# Minibinder edits against Tautonia NfuA

The target is the Fe/S biogenesis protein NfuA from Tautonia.

Target sequence: MSQPDPCTSSGPGPDLRARIEEVLDQSVRPELRADGGDVELVGIDDDCIVQIRLSGACQGCSSAAIALTFQIEATVKDRIPEVRFLEPVP

Starting binder sequence: SNSLEVVHRLIDLAKELAKEAGVDAEEELEALRRMLLKIRKYFVKRGMEEEFKRRALIMVKRFMRKQFRAKGISEEVIKKVEEALEKILQ

Backbone model:
């Protein structure tokens, strides 16, 4: 069974989604949910660009939602360096 | 600045290319323009204008790839669309 390399070589590995979900659950969602928001992991493309959708109090494409997206990105990349960046889904 | 012009050039070209290919994505591309302008403000404020330009290109290319694939457009045409968009940052 072939395990895909990090995205710098051949796209996301089979466990990348689960690893991202774990980071979101441990380090992101508790704070979002306390403020009445949440985050959905929508997808991961072949370049390890991760699509997220903010929901609840933090949803949409407001300046605050954009800033929050990139704060989440920093948290995710600190734990999972192969993530290239996060993209908010409209 | 250059990054503001880059957003408009990327979106305007993407709209032209979608129209030429018979792909109706006008409303979605206008929404993407608005989101990119908000993301631009975040990055420019942090002194990261060149990083923003690279992200903007990737985001528009990804959008066009998804839209064109959903309409059954060939990978050869998609590659040409992506190459045309890449020239904006040259």
């Amino acid at each position: 069974m072939s395990q895909p390399d990090p995205c710098t070589s051949s796209g996301p590995g089979p466990d990348l989604r689960a690893r991202i979900e774990e980071v979101l659950d441990q380090s992101v969602r508790p704070e979002l949910r306390a403020d009445g928001g949440d985050v959905e992991l929508v997808g991961i493309d072949d370049d390890c660009i991760v699509q997220i959708r903010l929901s609840g109090a933090c949803q949409g494409c407001s300046s605050a939602a954009i800033a929050l997206t990139f704060q989440i990105e920093a948290t995710v990349k600190d734990r999972i360096p192969e993530v290239r960046f996060l993209e908010p889904v409209p | 600045s250059n990054s503001l012009e880059v957003v408009h050039r990327l979106i305007d070209l993407a709209k032209e290319l979608a129209k030429e290919a018979g792909v109706d994505a006008e409303e979605e591309l206008e929404a993407l323009r608005r989101m990119l302008l908000k993301i631009r403000k975040y990055f420019v404020k942090r002194g990261m204008e060149e990083e923003f330009k690279r992200r903007a290109l990737i985001m528009v290319k990804r959008f066009m790839r998804k839209q064109f694939r959903a309409k059954g457009i060939s990978e050869e045409v998609i590659k040409k669309v992506e190459e045309a968009l890449e020239k904006i940052l040259q």

All structures and outcomes here are computed, and none has been tested by experiment.

1. If R55D goes ahead, the reference (the best design so far, here the starting binder) is predicted to remain much the better binder. R55, on binder helix 3, forms a salt bridge with target E73 and lies against F85, although it is also near the like charge of K77. The mutant has no reliable bound structure. Aspartate is shorter and would offer E73 a negative charge, so the loss of the salt bridge is a likely cause.

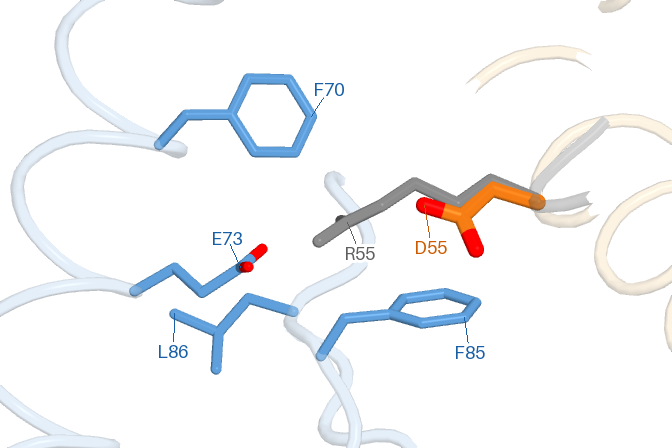
R55D overlaid on the reference pose near target F70, E73, F85 and L86, with the old side chain gray, the new one orange and target residues blue. Dashes in these pictures mark polar contacts in a single prediction; the discussion ignores those that don't recur across predictions.

2. Under F43V and R62L, predicted binding is far worse. In the reference, F43 on binder helix 2 touches target F70, while R62 on helix 3 forms salt bridges with target D45 and E87 and a hydrogen bond with Q51. No convincing complex emerges for the mutant. Valine has less reach than phenylalanine, and leucine cannot make arginine's polar bonds, so either edit could be responsible.

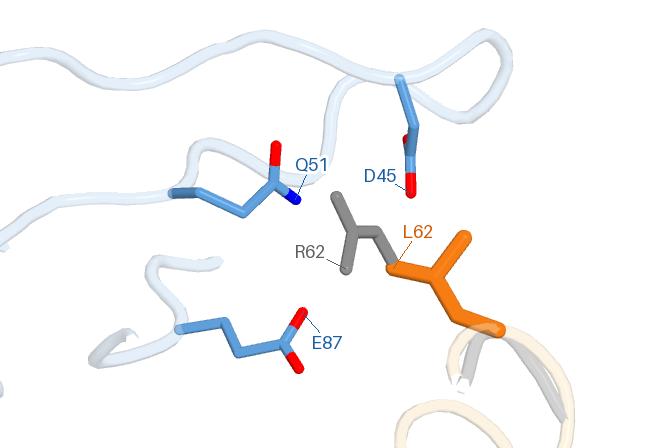
R62L overlaid on the reference pose near target D45, Q51 and E87.

3. The bottom line on Y42W and R62M is much poorer predicted binding. Y42, on binder helix 2, rests on I66, A67 and F70, a hydrophobic face of a target helix. The mutant's placement is uncertain. Tryptophan may be too bulky for that face, and methionine keeps much of arginine's length without its charge, but the two effects cannot be separated.

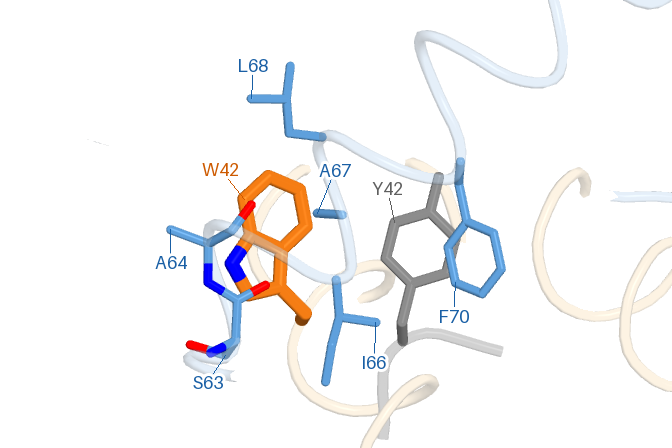
Y42W beside target S63, I66, A67 and F70.

4. The Y42L and R62Q edits together greatly reduce predicted affinity, and no dependable binding mode is found. Leucine is hydrophobic but lacks the broad ring that Y42 lays across target I66, A67 and F70. Glutamine can form hydrogen bonds but cannot replace the salt bridges to target D45 and E87. Similar polarity at both positions appears insufficient to preserve the interface.

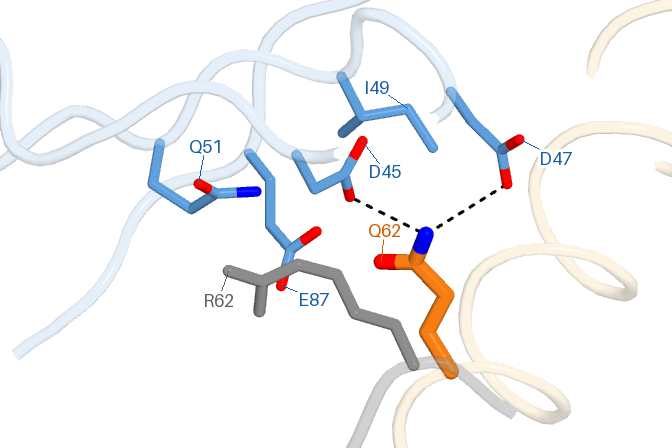
R62Q beside target D45, Q51 and E87.

5. The binder with K38R is predicted to be comparable to the reference. Lysine and arginine at this helix 2 position both touch C61, in a target loop, and donate a hydrogen bond to its backbone. One long, positive side chain seems to stand in for the other, and the edit is not kept.

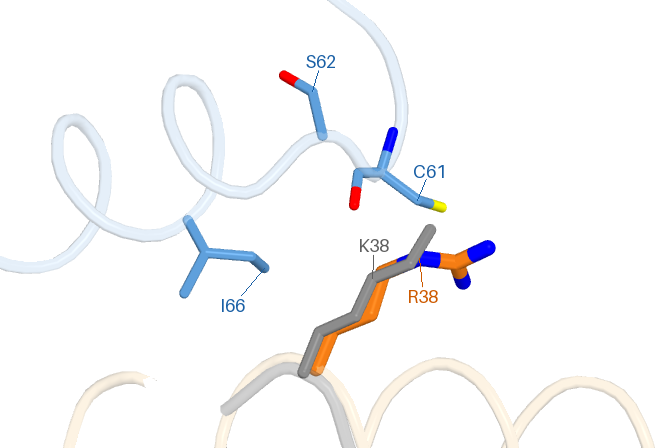
K38R beside target C61, S62 and I66.

6. The predicted effect of R55V and R62T on binding is strongly negative. The mutant cannot be placed on the target with confidence. Both helix 3 arginines give way to short, uncharged side chains, which cannot form the salt bridges to target E73, D45 and E87. Such β-branched residues are also less suited to a helix, which may add to the loss.

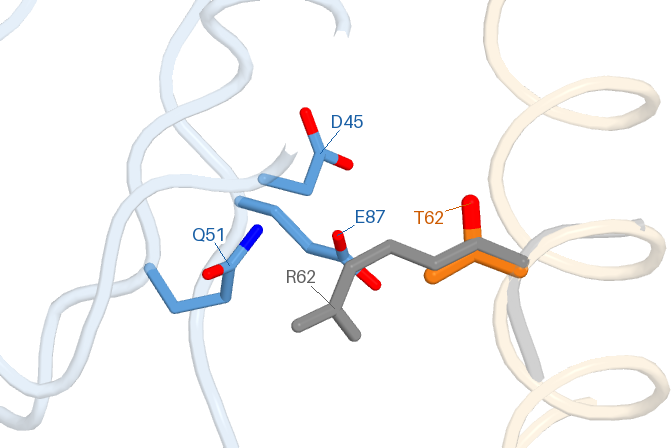
R62T overlaid on the reference pose near target D45, Q51 and E87.

7. With R55W, the mutant is expected to fall far behind the reference. Tryptophan could in principle pack against target F85, as the arginine does, but it has no charge to pair with E73. No reliable complex results. Since this edit introduces no negative charge, repulsion alone is unlikely to explain the sensitivity of position 55.

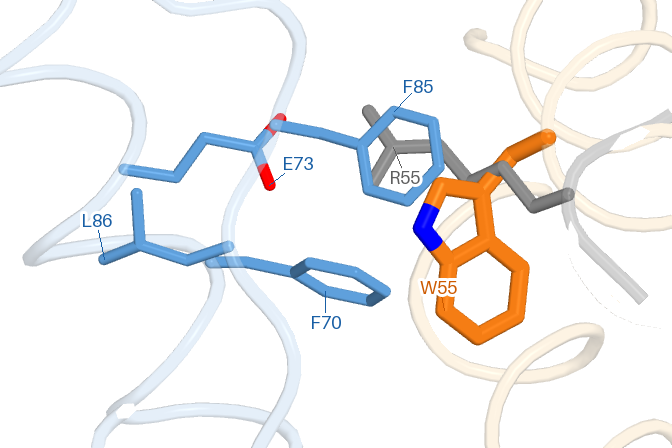
R55W beside target F70, E73, F85 and L86.

8. Under K38L and I39M, predicted binding is better, and this mutant becomes the reference. Binder L38 gives up the hydrogen bond to target C61 and instead contacts S62 and I66. Its neighbor M39 meets the same target residues as isoleucine did: I66, F70 and P88. Leucine may extend the hydrophobic contact around I66, and flexible methionine may fit its site more closely, but neither edit is tested alone.

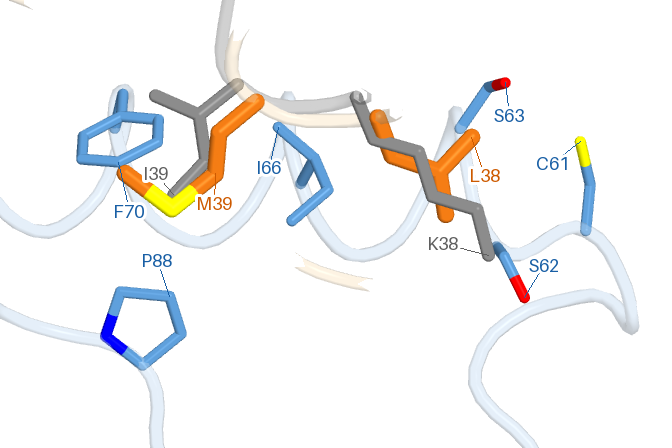
K38L and I39M beside target C61, S62, I66, F70 and P88.

9. For M39W, the bottom line is poorer predicted binding. Tryptophan still touches target I66 and P88 but loses F70. Elsewhere on helix 2, binder M35 loses target P88, and binder L38 loses target S62 and I66. These wider losses suggest that the large, rigid ring pushes the helix out of its close fit, and M39 stays.

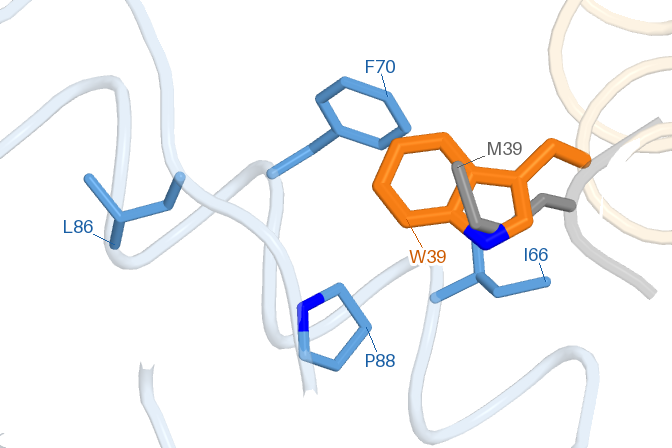
M39W beside target I66, F70, L86 and P88.

10. The Y42D and M59Q edits sharply lower modelled affinity, leaving no well-defined complex. Aspartate replaces the ring that covers target I66, A67 and F70 with a small charged group, which would be costly to bury there. Glutamine replaces a helix 3 methionine that lies against target E87. The edit at position 42 is chemically the harsher, though its share of the loss is unknown.

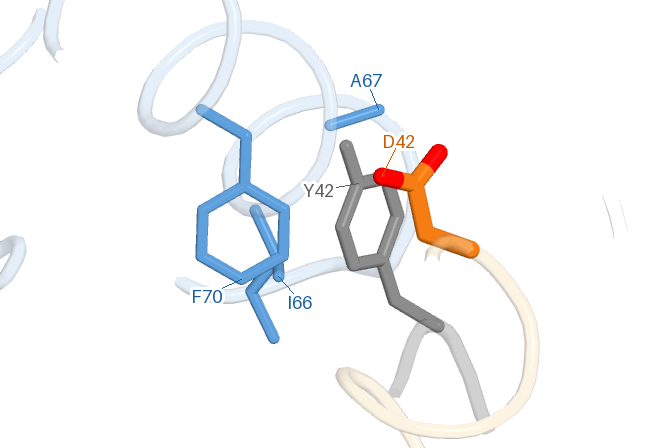
Y42D beside target I66, A67 and F70.

11. The binder with L38F and R62Y is predicted to be much weaker than the reference. Its position on the target is unresolved. Phenylalanine may crowd target S62 and I66, where leucine fits, and tyrosine cannot maintain the salt bridges to D45 and E87. Every mutant so far that replaces R62 fares very poorly, although each also carries a second edit.

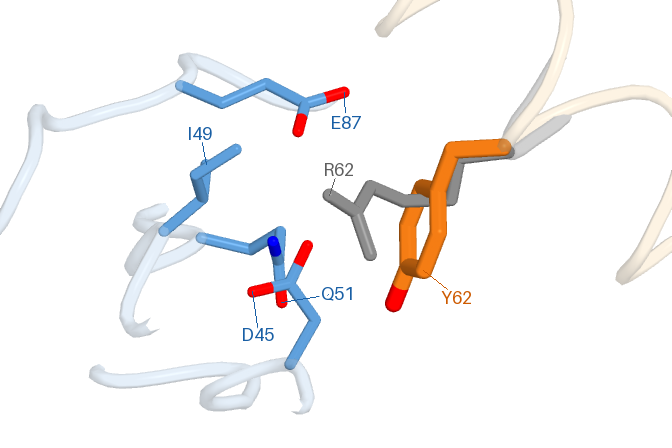
R62Y overlaid on the reference pose near target D45, Q51 and E87.

12. The computed effect of L32Y on binding is positive, and the mutant becomes the reference. L32, on binder helix 2, has no consistent contact with the target. Tyrosine reaches P90, the last residue of the target sequence, and binder A31 now touches that proline too. Aromatic rings pack well against proline, so the gain probably comes from extending the interface at its edge.

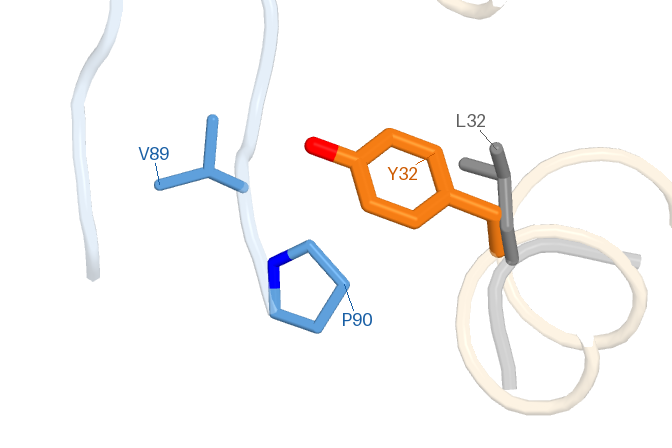
L32Y beside target V89 and P90.

13. If Y32R and F43M go ahead, the mutant is predicted to roughly match the reference. Binder R32 only grazes target E87, V89 and P90, while M43 keeps the contact that phenylalanine made with target F70. Binder A31 loses target P90, and binder M35 loses V89 and P90. The contacts do not explain why these losses cost so little, though one edit may offset the other. Neither is carried forward from this mutant.

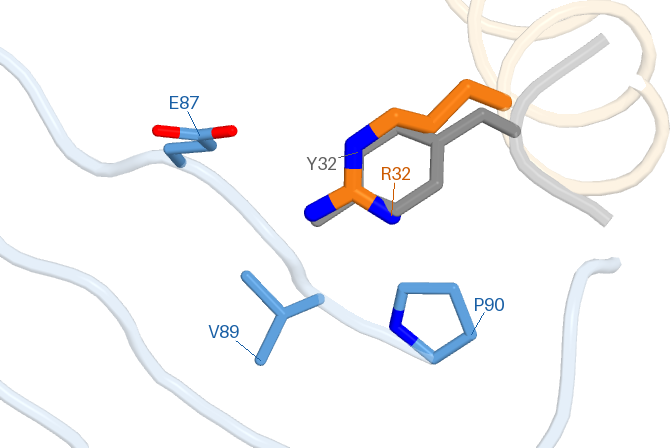
Y32R beside target E87, V89 and P90.

14. Under R55F, binding is expected to be far worse, with no trustworthy bound structure. Phenylalanine offers a ring to target F85 but leaves E73 without its charged partner. Aspartate, tryptophan and phenylalanine each fare badly as single edits here, which points to a need for arginine's combination of reach and positive charge.

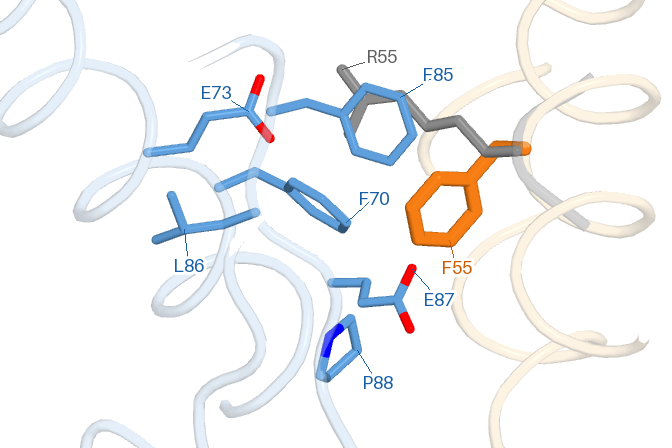
R55F overlaid on the reference pose near target F70, E73 and F85.

15. M35I and F43M come down to improved predicted binding, and the mutant becomes the reference. Binder I35 contacts target P88, V89 and P90, as methionine did, and binder M43 still contacts target F70. The partners are unchanged, so they do not account for the gain. A closer fit is possible at either site, and neither edit can be credited alone.

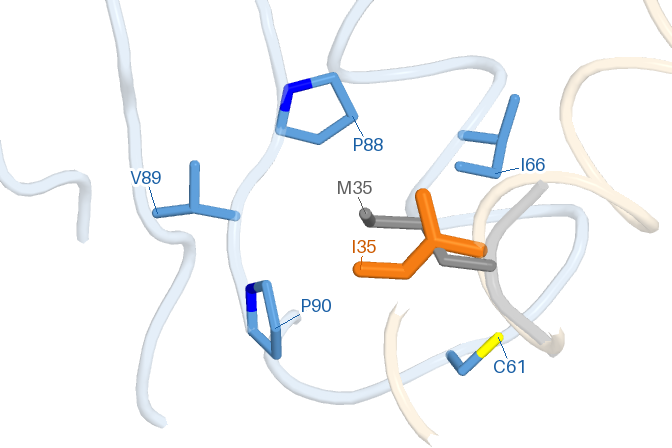
M35I beside target P88, V89 and P90.

16. The M39V edit greatly reduces predicted affinity and is not kept. Valine retains target I66 and F70 but no longer reaches P88, and a new contact between binder R55 and target F70 does not compensate. Together with the tryptophan result, this suggests that position 39 needs a side chain long enough to span all of these partners without crowding them.

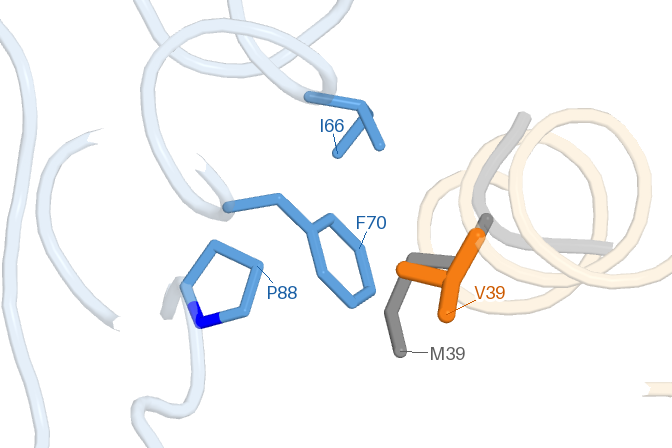
M39V beside target I66, F70 and P88.

The best design is mutant 15, which carries L32Y, M35I, K38L, I39M and F43M. It has a confidently modelled interface and is predicted to bind far better than the starting binder.

Final binder sequence: SNSLEVVHRLIDLAKELAKEAGVDAEEELEAYRRILLLMRKYMVKRGMEEEFKRRALIMVKRFMRKQFRAKGISEEVIKKVEEALEKILQ

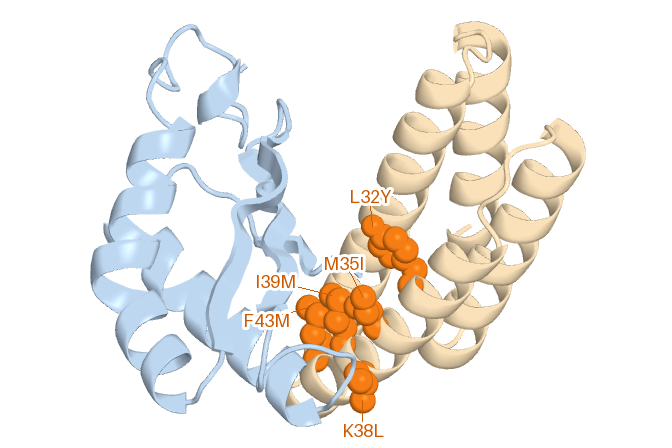
The final complex, with the target pale blue, the binder pale orange and side chains that differ from the start shown as orange spheres.

Against this target, the predictions favor a binder with one largely hydrophobic contact helix and one that supplies positive charges. On helix 2, they favor leucine at 38 against target C61, S62 and I66, a medium-length hydrophobic residue at 39 between I66, F70 and P88, and tyrosine at 42 across I66, A67 and F70, with methionine at 43 also meeting F70. Binder A31, Y32 and I35 cover the target's P88 to P90 stretch, where tyrosine at 32 does better than leucine.

On helix 3, the predictions favor arginine at 55 for target E73 and F85, and arginine at 62 for the polar patch of D45, Q51 and E87, with binder I58 and M59 packing against target F85 and E87 between them. The clearest things to avoid are acidic or aromatic replacements for R55, and side chains as small as valine or as large as tryptophan at 39. Replacing R62 or Y42 is also disfavored, although that evidence comes only from paired edits.